A methionine on one helix of a bacteriocin immunity protein, from a hydrothermal vent metagenome, offers an antibody something greasy to hold. Leucines and isoleucines extend this patch of the target, with polar and positively charged residues around it.

The target sequence: MPTKESVEYEWETLIQRLRNREATTQELQETLALLLKYHAKVPKKLDEKYAELFLLLCNHPNTNKKLIIDFDKALERKNPDSVKAINKALMQGLNARG

The starting antibody Fv: VH: QVQLVQSGAEVKKPGSSVKVSCKASGYTIEFHFIHWVRQAPGQGLEWIGYILPIMGKTEYNQKFKDKATITADESTNTAYMELSSLRSEDTAVYYCARIKDDSSYWGQGTLVTVSS VL: DIQMTQSPSTLSASVGDRVTITCSASSSISNVHWYQQKPGKAPKLLIYTTSNLQSGVPARFSGSGSGTEFTLTISSLQPDDFATYYCHQKINMISTFGQGTKVEVK

In silico complex, binder last:
Amino acid sequence: MPTKESVEYEWETLIQRLRNREATTQELQETLALLLKYHAKVPKKLDEKYAELFLLLCNHPNTNKKLIIDFDKALERKNPDSVKAINKALMQGLNARG
Amino acid sequence: QVQLVQSGAEVKKPGSSVKVSCKASGYTIEFHFIHWVRQAPGQGLEWIGYILPIMGKTEYNQKFKDKATITADESTNTAYMELSSLRSEDTAVYYCARIKDDSSYWGQGTLVTVSS
Amino acid sequence: DIQMTQSPSTLSASVGDRVTITCSASSSISNVHWYQQKPGKAPKLLIYTTSNLQSGVPARFSGSGSGTEFTLTISSLQPDDFATYYCHQKINMISTFGQGTKVEVK
């Protein structure tokens, strides 16, 4: 059975933190660190949930270059077979940025 | 609000090079694709390539791969395109543009004339 | 590489005419965008994603199509509509323009 801490680290809980438009840059950084710790496995082909992750990260009001690039590089290091898919998701997220 | 302002017209001799600038205002270029498009006199639009500054990523139309070099300077919010080994057929208006699916913003164009 | 071919290359028309411009892609694509360009000016986006009018574009402009065949229609040509029109597609941020269609006074 999931504990309160286990539920706190579930994918949907962390994604909701990224959907919060008022999240601070520090809160984004913390959420990204948890995503890297608990949800770092990326399929070789683009996964829609990771495409949504990059969309949210790239379009958040309090995001910045360091958050985006550090997360991308860390995710690529954990997924050497999925670098192409990760780069595609990042470029799609940046293309949607207004 | 979004505006792209390009450097002025250039007259160049064959074999020389030229660097066209594209200064953005109303947004930060770092996160956005900046495209370069040329239009020779009386001709249509030809896509040259893009830069995505945050990734340091460029892509080029194969036709221009050995002709054009696209760069960006985030500190001045300015993109650049350098054309090398100029020939008379490189005479054209060169545009920078921020092209998205539902919006586009274009610079005013820079005429580059190559004549002996 | 996707090639975009417009038809016709030049079109002579009068105010009030219905004008149709065709854009054919060398292979199936999802969407086409349409630009208007007047002499000495940068291109202006008219229609995005095949059928959506850009803000400020008159309702006499419409777009349709799918697969390899796309059209731009001006239902009743106005004096301001004499210009060159380009179809445009973008796949993985790589752009291709049609060769253009010049709409000129008959």

Numbering runs sequentially along each chain, without an antibody numbering scheme. However believable they look, all structures and binding effects here are computed, not measured. Each variant makes one edit to the reference, the best design so far.

Problem: Heavy-chain His32, in CDR-H1, rests against target Arg97 and Gly98 and hydrogen-bonds to the Arg97 backbone. Would changing histidine 32 to tyrosine be expected to raise or lower binding?

Solution: Raise it, most likely, so this variant becomes the reference. Tyr32 stays against Arg97 but bonds to the Gly98 backbone, which its longer reach may suit. Heavy-chain framework residue Glu74 also gains a salt bridge to target Lys65.

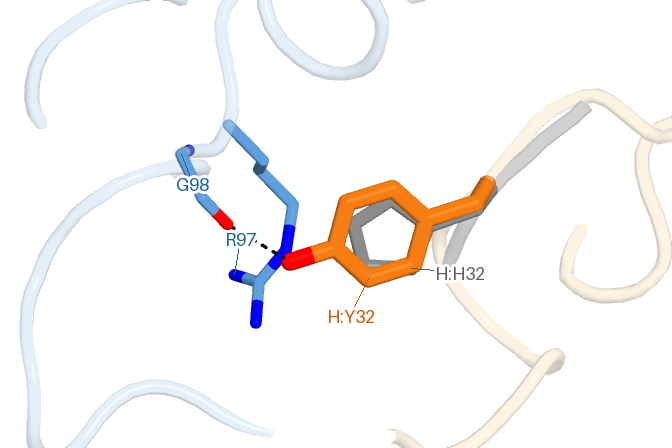
Heavy-chain histidine 32 (gray) to tyrosine (orange), with target Arg97 and Gly98 (blue). The close-ups each come from a single predicted structure, whose polar contacts are dashed; only those that persist from model to model count as bonds in the text.

Problem: Light-chain Met93, in CDR-L3, leans on target Asn95. Does methionine 93 to phenylalanine make the antibody stickier?

Solution: Yes, it is predicted to be stickier, and the edit carries forward. The ring spans target Met91, Gln92 and Asn95, and light-chain Asn92 gains a hydrogen bond to target Lys88. A broad, flat side chain probably covers this helix better.

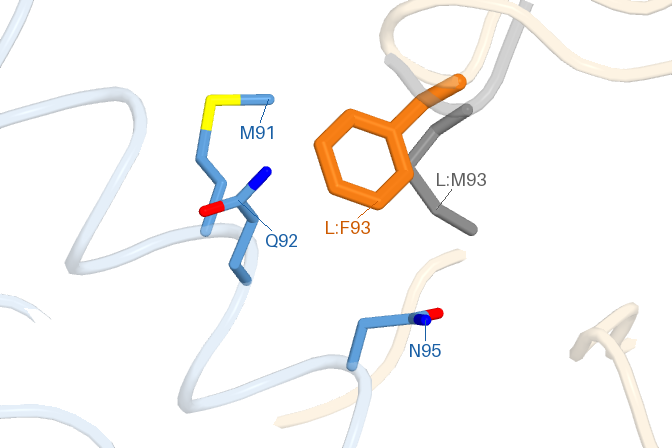
Light-chain methionine 93 to phenylalanine, with target Met91, Gln92 and Asn95.

Problem: Heavy-chain Ile54, in CDR-H2, nestles among target Lys65, Ile68, Ile69 and Leu94. Isoleucine 54 to histidine: keep or toss?

Solution: Toss; predicted binding worsens sharply. No reliable bound arrangement emerges, so there are no new contacts to read. A polar ring is plausibly a poor match for this largely hydrocarbon patch.

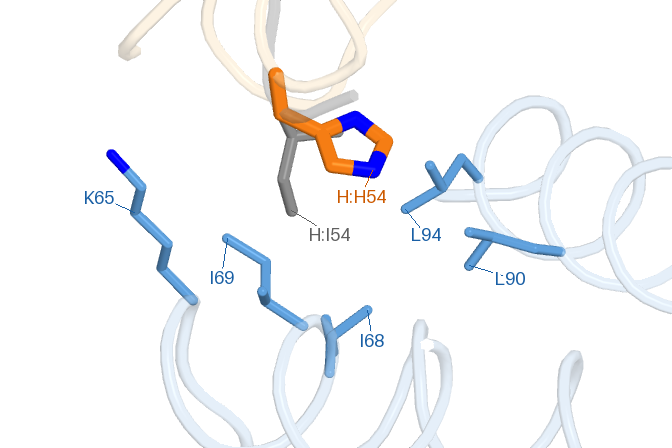
Heavy-chain isoleucine 54 to histidine, with target Lys65, Ile68, Ile69, Leu90 and Leu94.

Problem: Heavy-chain Leu52, also in CDR-H2, meets target Leu94. Relative to the reference, should leucine 52 to tyrosine raise or lower binding?

Solution: Lower it greatly, the prediction says. The antibody can no longer be placed with confidence, perhaps because tyrosine is too bulky for the spot where the leucines met.

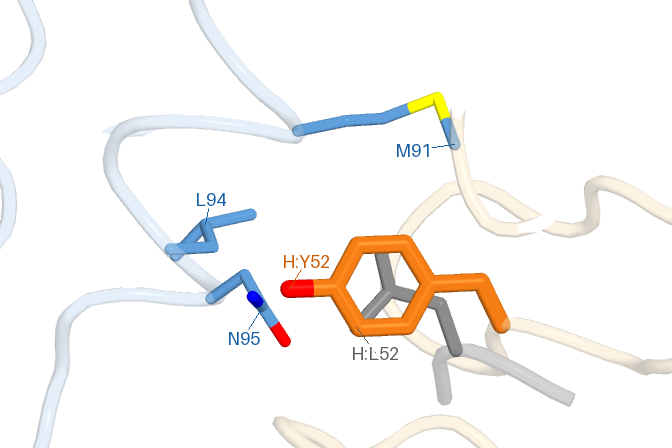
Heavy-chain leucine 52 to tyrosine, with target Met91, Leu94 and Asn95.

Problem: Heavy-chain Phe31, in CDR-H1, contacts target Asn64, Lys65, Ile68, Leu94 and Arg97. Does phenylalanine 31 to glycine give a stickier binder?

Solution: No, it is expected to be far less sticky, and its position on the target becomes uncertain. Glycine has no side chain, so the edit likely removes a hydrophobic bridge between two stretches of the target and may loosen the loop.

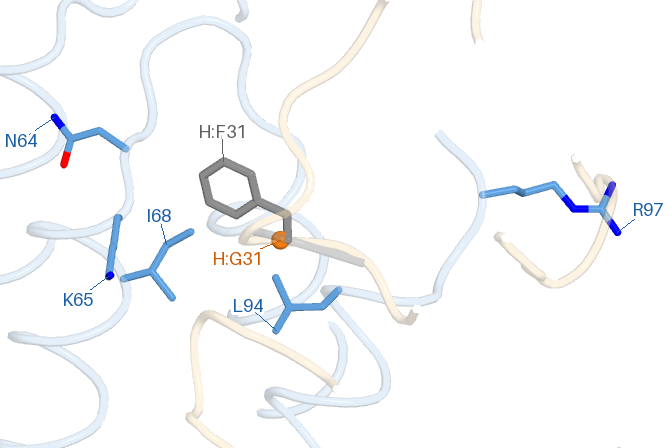
Heavy-chain phenylalanine 31 to glycine, with target Asn64, Lys65, Ile68, Leu94 and Arg97.

Problem: Heavy-chain Tyr50, in CDR-H2, only grazes target Met91. Tyrosine 50 to phenylalanine: keep or toss?

Solution: Either. Computed binding is about the same, and the reference retains tyrosine. Phe50 sits more fully against Met91, and heavy-chain Met55 reaches target Leu94, without a clear benefit. The hydroxyl appears dispensable.

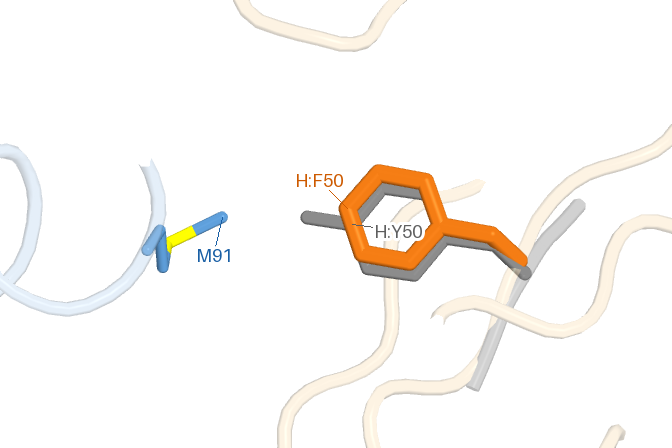
Heavy-chain tyrosine 50 to phenylalanine, with target Met91.

Problem: Light-chain Phe93 lies across target Met91, Gln92 and Asn95. Would phenylalanine 93 to glutamine be expected to strengthen or weaken binding?

Solution: Weaken it, by a large predicted margin. Gln93 hydrogen-bonds to Asn95, but the ring's packing disappears, as does the bond from light-chain Asn92 to target Lys88. A polar contact apparently cannot replace that surface coverage.

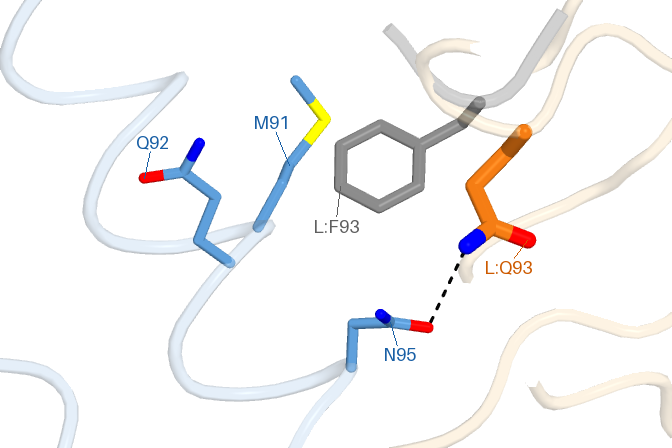
Light-chain phenylalanine 93 to glutamine, with target Met91, Gln92 and Asn95.

Problem: Heavy-chain Tyr50 still makes its glancing contact with target Met91. Does tyrosine 50 to leucine make the antibody stickier?

Solution: No, it is modelled as much less sticky. Leu50 has no consistent target contact, and heavy-chain Met55 loses touch with target Asn87. Since phenylalanine is tolerated, an aromatic ring here may brace neighboring binder residues.

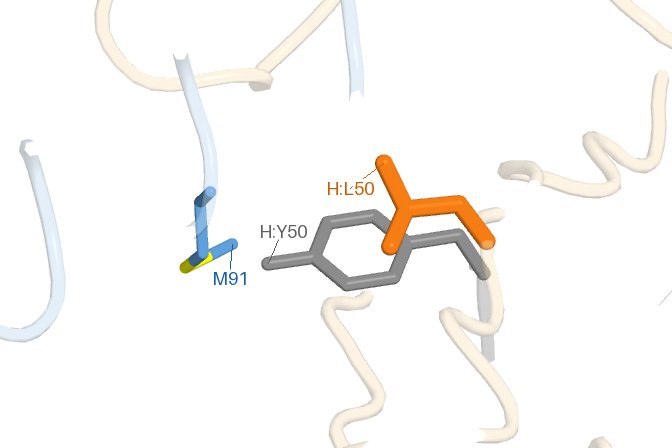
Heavy-chain tyrosine 50 to leucine, with target Met91.

Problem: Heavy-chain Ile54 fills the space by target Lys65, Ile68, Ile69 and Leu94. Isoleucine 54 to serine: keep or toss?

Solution: Toss; computed binding falls steeply. The antibody docks differently, with a hydrogen bond involving backbone between Ser54 and target Gln92. Serine is probably too small and polar to hold the original patch.

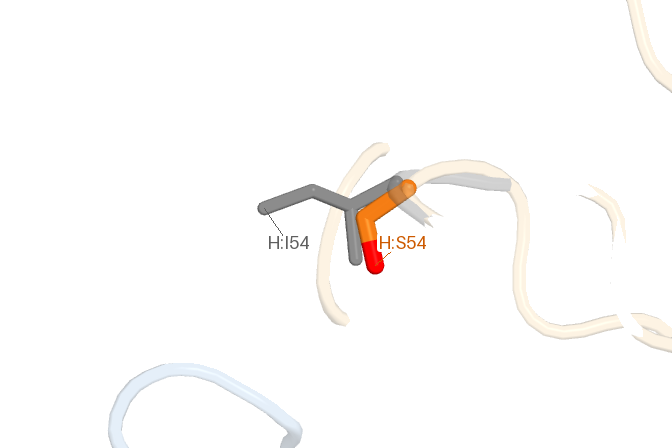
Heavy-chain isoleucine 54 to serine, with the old binder overlaid on the new pose.

Problem: Heavy-chain Ile99, in CDR-H3, just brushes target Asn95. Should isoleucine 99 to leucine raise or lower binding?

Solution: Neither; predicted binding hardly moves, and isoleucine stays. Leucine brushes Asn95 just as lightly, suggesting that these equally sized hydrophobic side chains do the same job.

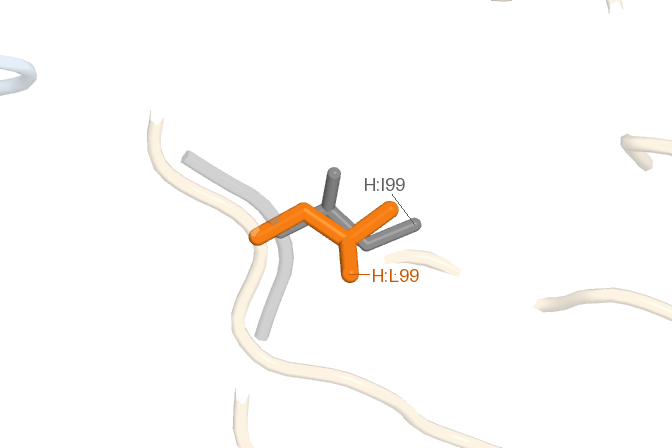
Heavy-chain isoleucine 99 to leucine, with no target residue near enough to show.

Problem: Heavy-chain Phe33, in CDR-H1, presses against target Met91 and Asn95. Does phenylalanine 33 to serine make the binder stickier?

Solution: No, far less sticky in the prediction. Ser33 hydrogen-bonds to the backbone of target Gly98, while heavy-chain Tyr32 trades its own bond there for packing. Among other shifts, heavy-chain Phe31 loses target Leu94. The new bonds seemingly cannot repay the loss of aromatic cover over Met91.

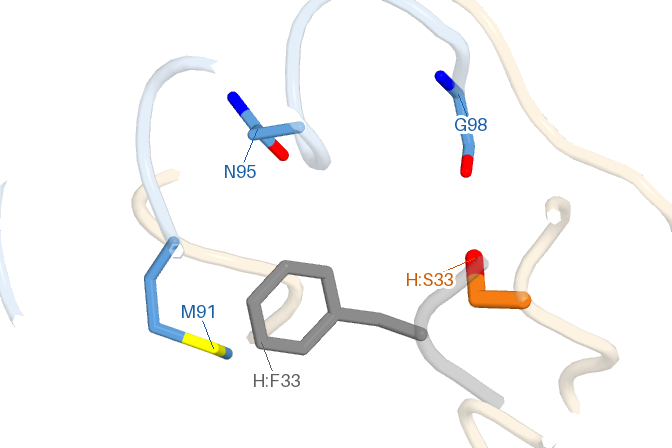
Heavy-chain phenylalanine 33 to serine, with target Met91, Asn95 and Gly98.

Problem: Heavy-chain Ile54 sets its branched side chain against target Lys65, Ile68, Ile69 and Leu94. Isoleucine 54 to phenylalanine: keep or toss?

Solution: Toss; expected binding is far worse, with no dependable docking. Taken with histidine and serine, this suggests that the position needs a compact shape as well as hydrophobicity.

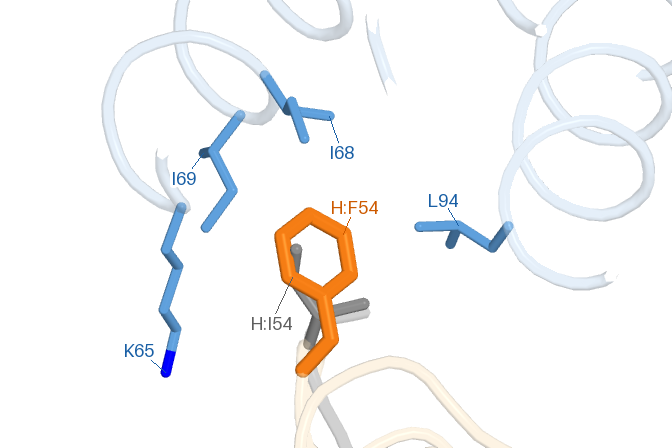
Heavy-chain isoleucine 54 to phenylalanine, with target Lys65, Ile68, Ile69 and Leu94.

Problem: Heavy-chain Lys100, in CDR-H3, hydrogen-bonds to the backbone of target Arg97. Would lysine 100 to threonine be expected to raise or lower binding?

Solution: Raise it, by prediction, and this variant becomes the reference. Thr100 only skims target Asn95 and Arg97, but heavy-chain Asp101 now settles against Asn95, adding backbone and side-chain hydrogen bonds. Heavy-chain Ile54 loses contact with target Leu94. The shorter residue may let the loop sit closer, and removing a positive charge near Arg97 could also help.

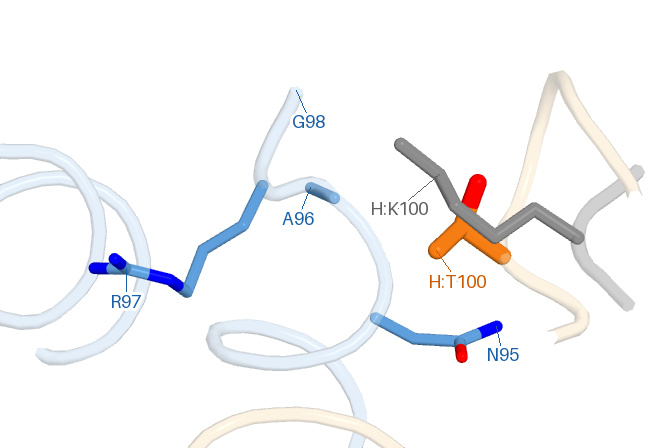
Heavy-chain lysine 100 to threonine, with target Asn95, Ala96, Arg97 and Gly98.

Problem: Heavy-chain Met55, in CDR-H2, lies along target Asn87, Leu90 and Met91. Does methionine 55 to lysine make the antibody stickier?

Solution: No, it is computed to be about equally sticky, so methionine stays. Lys55 forms salt bridges with target Asp72 and Glu76, hydrogen-bonds to Asn87 and still touches Leu90, while heavy-chain Leu52 picks up Met91. The cost of stripping water from the charges may cancel the gain.

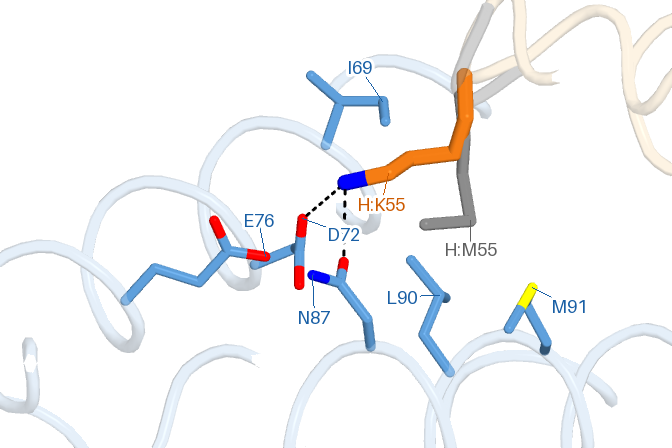
Heavy-chain methionine 55 to lysine, with target Ile69, Asp72, Glu76, Asn87, Leu90 and Met91.

Problem: Heavy-chain Ile99 has only faint contact with target Asn95. Isoleucine 99 to glycine: keep or toss?

Solution: Toss; predicted binding worsens. The faint contact persists and heavy-chain Tyr50 gains packing against target Met91, so the contacts do not explain the drop. Because leucine is tolerated, side-chain bulk may support the loop.

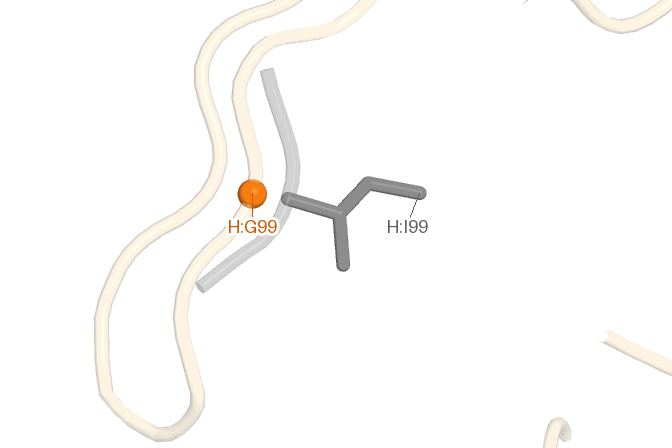
Heavy-chain isoleucine 99 to glycine, with no target residue near enough to show.

The best design combines heavy-chain histidine 32 to tyrosine, light-chain methionine 93 to phenylalanine and heavy-chain lysine 100 to threonine. It is predicted to bind far better than the start, with a confidently modelled interface.

Its sequence: VH: QVQLVQSGAEVKKPGSSVKVSCKASGYTIEFYFIHWVRQAPGQGLEWIGYILPIMGKTEYNQKFKDKATITADESTNTAYMELSSLRSEDTAVYYCARITDDSSYWGQGTLVTVSS VL: DIQMTQSPSTLSASVGDRVTITCSASSSISNVHWYQQKPGKAPKLLIYTTSNLQSGVPARFSGSGSGTEFTLTISSLQPDDFATYYCHQKINFISTFGQGTKVEVK

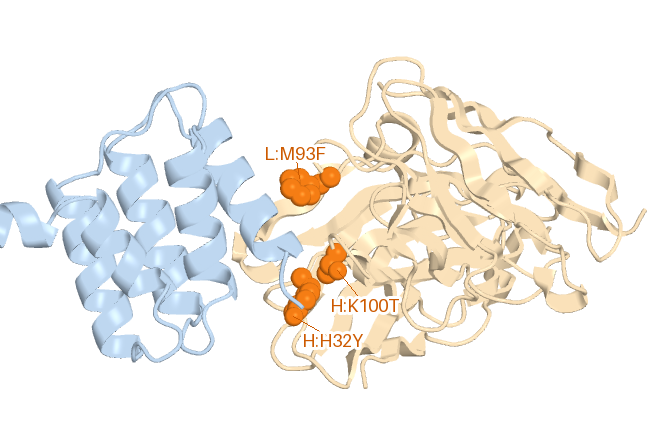
The final complex, with the target pale blue, the antibody pale orange and the edited side chains as orange spheres.

For this target, the predictions favor close-fitting hydrophobic cover over its Ile68, Ile69, Met91 and Leu94. That means aromatic rings at heavy-chain 31 and 33 and light-chain 93, and compact aliphatic side chains at heavy-chain 52 and 54. A ring at heavy-chain 50 and aliphatic bulk at heavy-chain 99 seem to provide support, while heavy-chain 55 accepts methionine or lysine.

Around that core, they favor tyrosine at heavy-chain 32 to reach target Gly98, and threonine at heavy-chain 100, with neighboring Asp101 engaging target Asn95. Heavy-chain Glu30 and Glu74 pair with target Lys65, though no edit tests them. The predictions argue against putting larger rings at heavy-chain 52 or 54, cutting contact or support residues down to glycine, and trading hydrophobic packing for polar side chains that offer only hydrogen bonds.